# Side-chain replacements in a nanobody against a helix-turn-helix protein

The target is a helix-turn-helix domain-containing protein from Streptosporangiaceae.

Target sequence: MATATREKTGRPLRPRMPVPDPEVQPLLTVPEMGLIFGMSRASAYKAAHSDDIPTIRVGKLIMIPTAKLRELLGLS

Starting nanobody, numbered sequentially: DVQLVESGGGLVQPGGSLRLSCAASGDTSNIDIMGWYRQAPGKQRELVATISSSGLIYYADSVKGRFTISRDNAKNTVYLQMNSLRPEDTAVYYCNAELVDSDYPPEDYWGQGTLVTVSS

Computed backbone of the complex, before any changes:
Amino acid sequence: MATATREKTGRPLRPRMPVPDPEVQPLLTVPEMGLIFGMSRASAYKAAHSDDIPTIRVGKLIMIPTAKLRELLGLS
Amino acid sequence: DVQLVESGGGLVQPGGSLRLSCAASGDTSNIDIMGWYRQAPGKQRELVATISSSGLIYYADSVKGRFTISRDNAKNTVYLQMNSLRPEDTAVYYCNAELVDSDYPPEDYWGQGTLVTVSS
């Protein structure tokens, strides 16, 4: 399956833990996304503002749809 | 501002157990991730375990199966149950809290640390 499309801030885009089940947790916060990929807080927010990570706005917050993140990574 | 106060550190024999607690106070409504880091003498601070407000948990490989993190969201308190302790677990343990925000949040918060010594 296709690799992640992320361009670097010095790190490859790979999860260090399983991405949650979308039926249990349909949205991730930016800090949670950072936890999954082992990113610093600064890097996570930088990535969330880029086109590399699927995001939506929920009110003022940036959220990551879990199902779209799994699709990006070639997961089901 | 958020204040973090750790407790529960001490001296324990190898194979023993300790339970660390970290209570957050102040402007706690935007805290998302709480967790534990540790720093042994001469080493860099390393992640031990984290838990998000939704219950997403990560453990460092060195502690998996021995340590359990849990969280009481109503009390803004995170716990670390440390079992089967080894001399290599000797370190100052620090509580950390990360906030969620619409943009890059200003900073995360750290406690002052609690010393855990595992003495053979």
């Amino acid at each position: 399956m296709a690799t992640a499309t992320r361009e670097k801030t010095g790190r490859p885009l790979r999860p260090r833990m399983p991405v949650p089940d979308p039926e249990v947790q349909p949205l991730l916060t930016v800090p949670e996304m950072g936890l999954i990929f082992g990113m610093s807080r600064a890097s996570a927010y930088k990535a969330a503002h880029s086109d590399d990570i699927p995001t939506i706005r929920v009110g003022k917050l940036i959220m990551i749809p879990t199902a779209k993140l799994r699709e990006l990574l070639g997961l089901s | 501002d958020v204040q973090l106060v750790e407790s529960g550190g001490g001296l324990v024999q190898p194979g023993g157990s300790l339970r660390l607690s970290c209570a957050a106070s102040g402007d706690t409504s935007n805290i998302d991730i709480m967790g534990w880091y540790r720093q042994a003498p001469g080493k860099q601070r390393e992640l031990v375990a984290t838990i998000s407000s939704s219950g997403l948990i990560y453990y460092a490989d060195s502690v998996k199966g021995r340590f359990t993190i849990s969280r009481d969201n109503a009390k803004n308190t995170v716990y670390l149950q440390m079992n089967s302790l080894r001399p290599e677990d000797t370190a100052v343990y620090y509580c950390n809290a990360e906030l969620v925000d619409s943009d890059y949040p200003p900073e995360d918060y750290w406690g002052q640390g609690t010393l855990v010594t595992v003495s053979s």

All structures and binding changes described here are computed predictions, not experimental observations.

## Round 1

The binder receives S54T+D101W. In CDR2, S54 hydrogen-bonds to target Q25 and E32; in CDR3, D101 makes a backbone hydrogen bond with target Y45. The pair is predicted to weaken binding, so the starting design remains the baseline.

T54 keeps both bonds and packs against Q25. W101 only grazes target Y45 and L61, and binder P106 displaces P105 at target R41, with P105 also leaving Y45. A rearranged CDR3 may be responsible, but neither replacement is isolated.

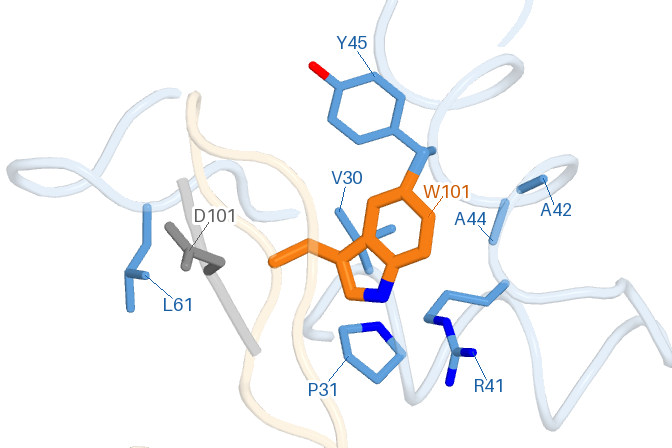
D101W near target R41, Y45 and L61, with the old side chain gray, the new one orange and target residues blue. In every panel, a dashed line is a polar contact in that particular model; the text counts only contacts that most of the models share.

## Round 2

In I33F+D108Q, the binder's I33 (CDR1) starts against target P31 and L35, and its D108 (CDR3) against target R41. The variant is predicted to bind more tightly and becomes the baseline.

F33 keeps both contacts and adds target E32, while Q108 has no lasting contact. Binder Y58, V100 and P105 release target R16, T29 and R41, respectively. The phenyl ring may cover this largely nonpolar helical patch more fully, although the gain belongs to the pair.

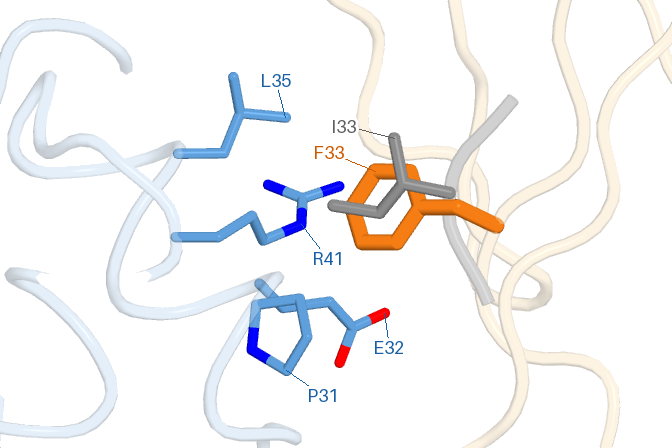
I33F beside target P31, E32, L35 and R41.

## Round 3

D32S+F33R alters adjacent CDR1 residues. Binder D32 hydrogen-bonds to and rests on target T29, near the like-charged E32, while F33 covers target P31, E32 and L35. Per the model, recognition is probably severely impaired, and the baseline stays.

The variant cannot be placed reliably. Shortening residue 32 or putting a charge on the nonpolar patch could each contribute.

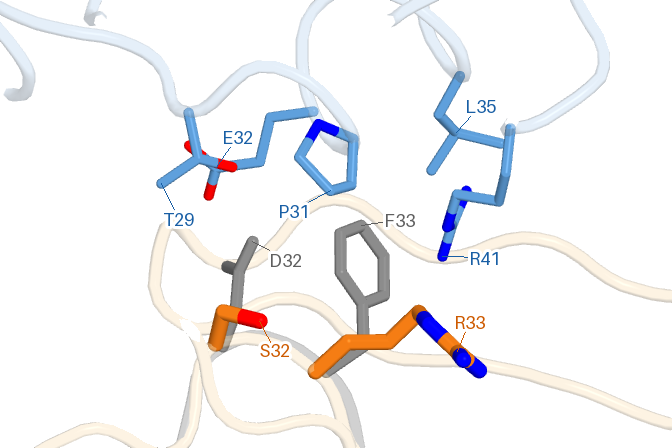
D32S+F33R overlaid on the baseline pose, near target T29, P31, E32 and L35.

## Round 4

D103Q replaces a binder CDR3 aspartate that hydrogen-bonds to target H49. Predicted affinity is similar to that of the baseline, which is retained.

Q103 only brushes target Y45 and H49, suggesting that the bond and the negative charge contribute little in this baseline.

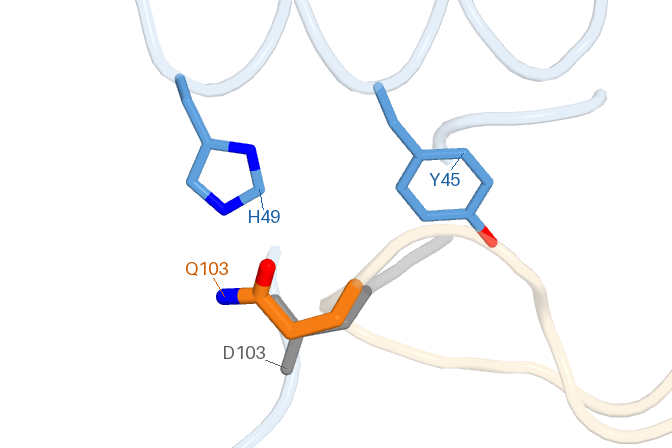
D103Q beside target Y45 and H49.

## Round 5

F33D+S52K changes binder F33, on target P31, E32 and L35, and binder S52, which lies against and hydrogen-bonds to the same E32. Modelled binding is far worse than the baseline's, and the pair is discarded.

No dependable pose emerges. Aspartate would remove nonpolar surface and bring negative charge near E32, while lysine, despite its complementary charge, may be too long for the serine's site.

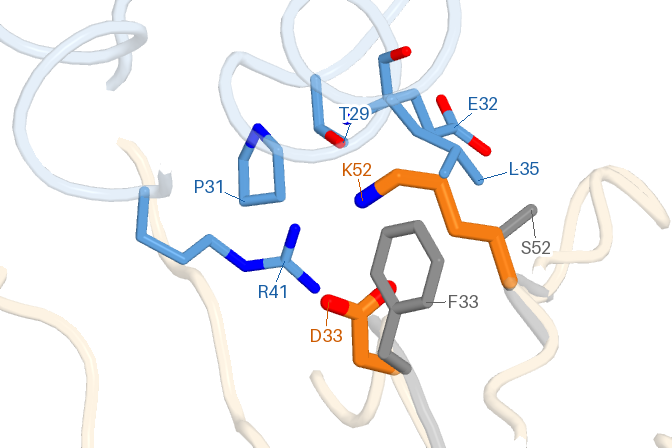
F33D+S52K overlaid on the baseline pose, near target P31, E32 and L35.

## Round 6

D32R reverses the charge of the binder residue that bonds to target T29 close to target E32. It is predicted to weaken binding greatly, leaving the baseline unchanged.

The complex has no well-defined arrangement. Pairing arginine with E32 looks attractive, but the short aspartate's fit against T29 apparently matters more than relieving repulsion.

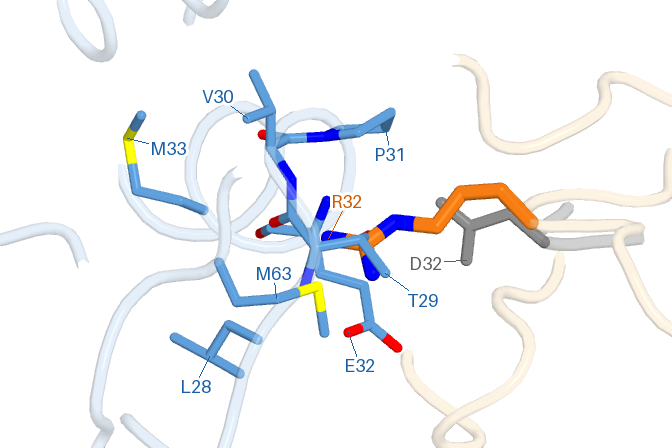
D32R overlaid on the baseline pose, near target T29, P31 and E32.

## Round 7

L56F+D103E alters binder L56, which sits in CDR2 against target M17, E32 and I36, and binder D103, the partner of target H49. The variant is expected to bind far less tightly and is not kept.

Its placement is uncertain. Since position 103 tolerates the similarly sized glutamine, crowding by F56 is the likelier cause, though it is not tested alone.

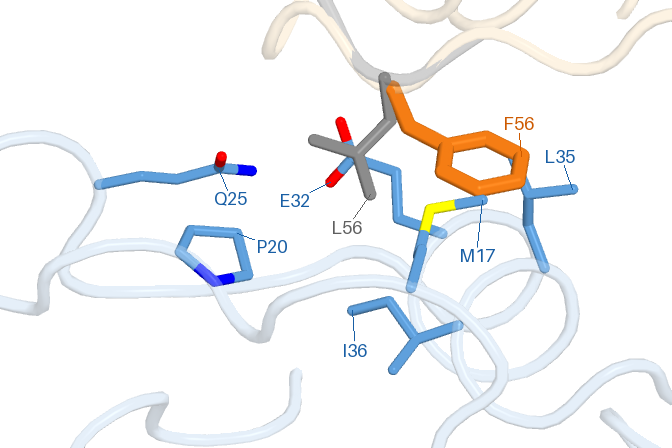
L56F overlaid on the baseline pose, near target M17, E32, L35 and I36.

## Round 8

In L56I+Y104R, binder L56 initially touches target M17, E32 and I36, and binder Y104 (CDR3) touches target R41, A42 and Y45. The model indicates sharply impaired recognition, so the baseline holds.

No trustworthy complex is obtained. Isoleucine branches nearer the backbone and may fit differently from leucine, while R104 could be repelled by target R41.

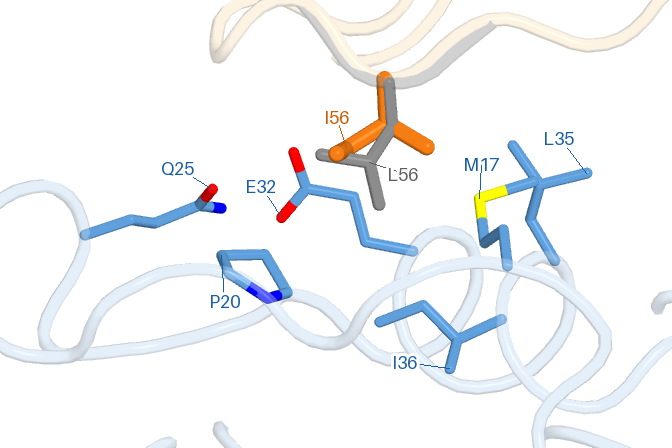
L56I overlaid on the baseline pose, near target M17, E32, L35 and I36.

## Round 9

F33Y adds a hydroxyl to the binder ring lying on target P31, E32 and L35. Predicted affinity is far below that of the baseline, which keeps F33.

The model finds no convincing pose. The hydroxyl may lack room or a hydrogen-bond partner, implying that an aromatic ring alone is not sufficient here.

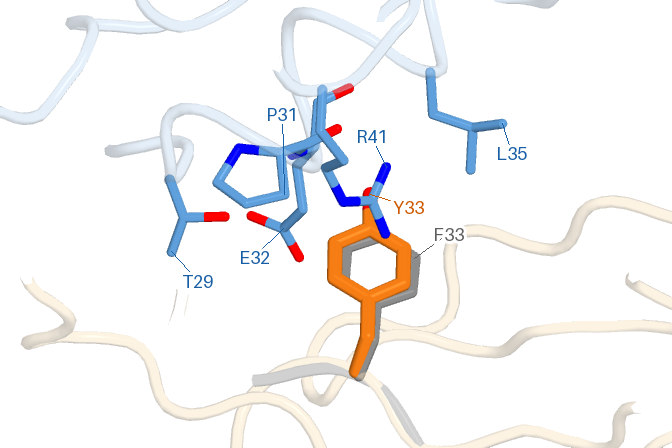
F33Y overlaid on the baseline pose, near target P31, E32, L35 and R41.

## Round 10

S54K+D103H replaces two binder hydrogen-bonding residues: S54, paired with target Q25 and E32, and D103, paired with target H49. Computed binding is much worse than the baseline's, and neither replacement is carried forward.

The binding mode is unresolved. Lysine probably cannot reproduce the short-range hydroxyl bonds that serine and threonine make, but H103 may also contribute.

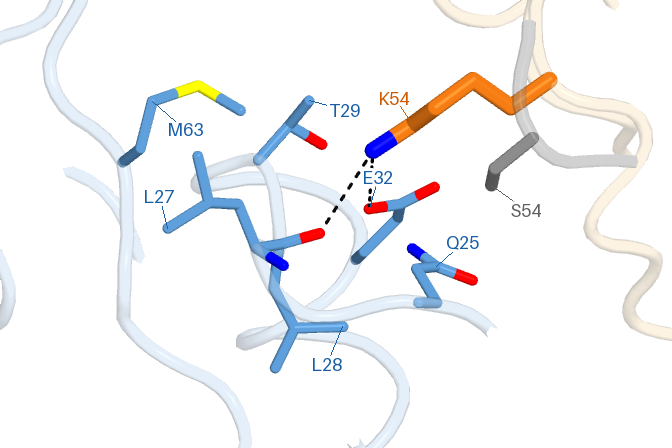
S54K near target Q25, T29 and E32.

## Round 11

L56I+Y104L changes binder L56, against target M17, E32 and I36, and binder Y104, against target R41, A42 and Y45. The pair is predicted to weaken binding severely; the baseline stands.

Again no reliable pose results. L104 is uncharged, so repulsion cannot explain both this round and round 8. The shared L56I is a plausible cause, although both variants also lose the tyrosine.

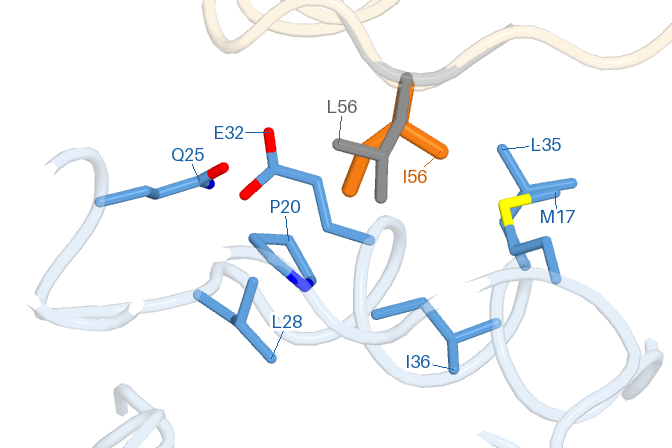
L56I overlaid on the baseline pose, near target M17, E32, L35 and I36.

## Round 12

V100L lengthens a binder CDR3 side chain that touches target L61. The nanobody is predicted to bind more tightly, and this variant becomes the baseline.

L100 reaches target T29 as well as L61, and binder S102 gains hydrogen bonds to the backbone of target K60 and I62. The extra carbon seems to bridge the two surfaces and may settle CDR3 beside the target strand.

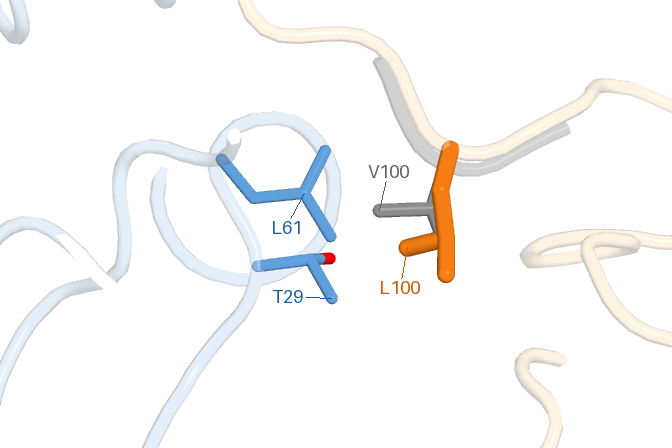
V100L beside target T29 and L61.

## Round 13

E98D+Y104D alters binder E98, which lies along target R41 and forms a salt bridge with it, and binder Y104, on target R41, A42 and Y45. Per the model, recognition probably suffers badly, so the baseline is kept.

The variant has no credible placement. D98 retains the charge but may be too short to reach R41; losing the tyrosine's packing could also matter.

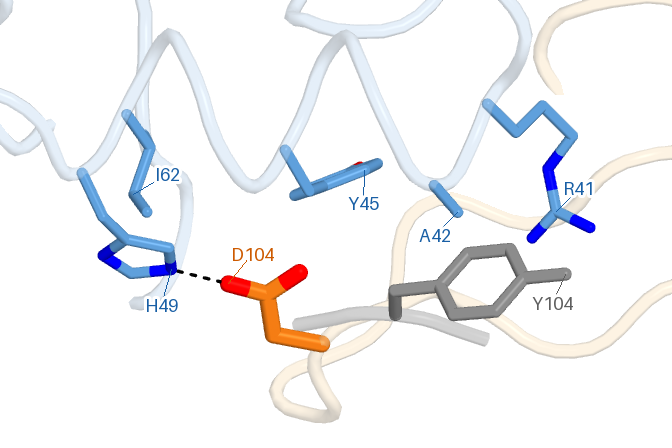
Y104D near target R41, A42 and Y45.

## Round 14

In L99V+D101Y, binder L99 has no persistent target contact, and binder D101 makes a backbone hydrogen bond with target Y45. Predicted affinity is higher than the baseline's, and both replacements are carried forward.

V99 also stays off the target, and Y101 merely skims target K60 and L61. Binder L100 gains target P31, and binder D103 gains packing and a backbone hydrogen bond at target H49, while binder S102 loses its bonds to H49, K60 and I62. The new side chains' contacts do not explain the gain, which may come from reshaping CDR3.

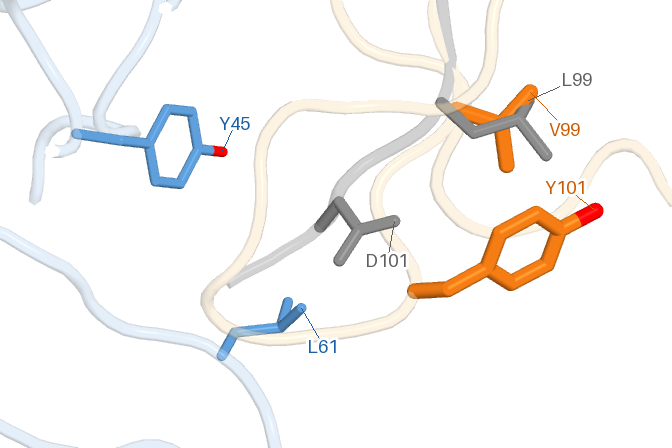
L99V+D101Y near target Y45 and L61.

## Round 15

S52Y enlarges the binder serine that touches and hydrogen-bonds to target E32. Modelled binding falls far short of the baseline, which retains S52.

The pose becomes indeterminate. Tyrosine keeps a hydroxyl but holds it much farther out, on a ring that probably does not fit.

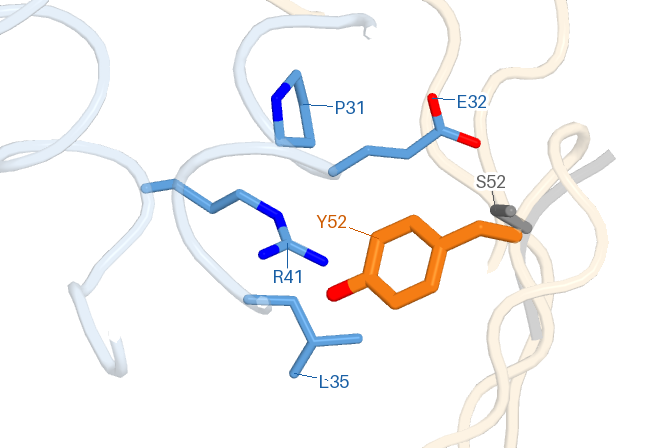
S52Y overlaid on the baseline pose, near target P31, E32 and L35.

## Round 16

Y104D replaces a binder tyrosine that now makes only marginal contact with target Y45. It is predicted to leave binding essentially as is, and the baseline is retained.

D104 likewise just grazes Y45, so this position appears to matter little here. That casts suspicion on E98D in round 13, but Y104 was more engaged in that baseline.

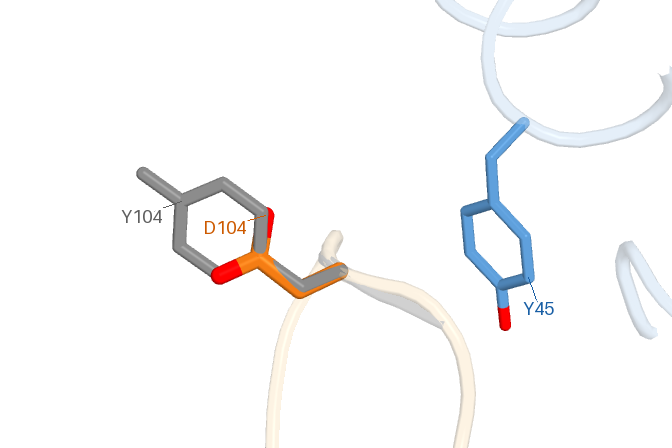
Y104D beside target Y45.

## Final design

The best design carries I33F+L99V+V100L+D101Y+D108Q. It is predicted to bind far better than the start, with a confidently modelled interface.

Final sequence: DVQLVESGGGLVQPGGSLRLSCAASGDTSNIDFMGWYRQAPGKQRELVATISSSGLIYYADSVKGRFTISRDNAKNTVYLQMNSLRPEDTAVYYCNAEVLYSDYPPEQYWGQGTLVTVSS

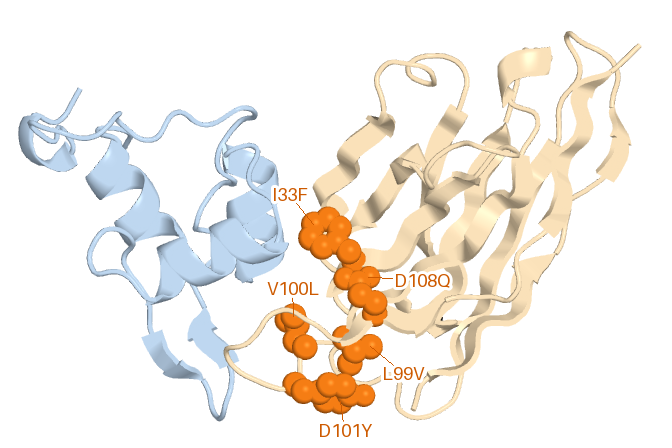
The final complex, with the target pale blue, the binder pale orange and side chains differing from the start as orange spheres.

## What the predictions favor

The predictions favor close nonpolar packing around the target helix bearing P31, E32, L35 and I36. Binder F33 covers P31, E32 and L35 and reaches R41; L56 lies on M17, E32, L35 and I36; and Y58 rests on L35. In CDR3, L100 spans target T29, P31 and L61, while P105 and P106 meet target Y45.

Short polar side chains suit the neighboring sites: binder D32 bonds to target T29, S52 to E32, and S54 to Q25 and E32. Binder E98 pairs with target R41. Binder D103, though replaceable earlier, ends with a salt bridge to target R57 and backbone bonds with H49 and K60.

The predictions disfavor tyrosine at binder position 33, arginine at 32 and tyrosine at 52. Evidence from paired replacements also argues against charge at 33, lysine at 52 or 54, altering L56 and shortening E98. No variant that places a positive residue near target E32 is predicted to help, suggesting that fit there outweighs charge complementarity.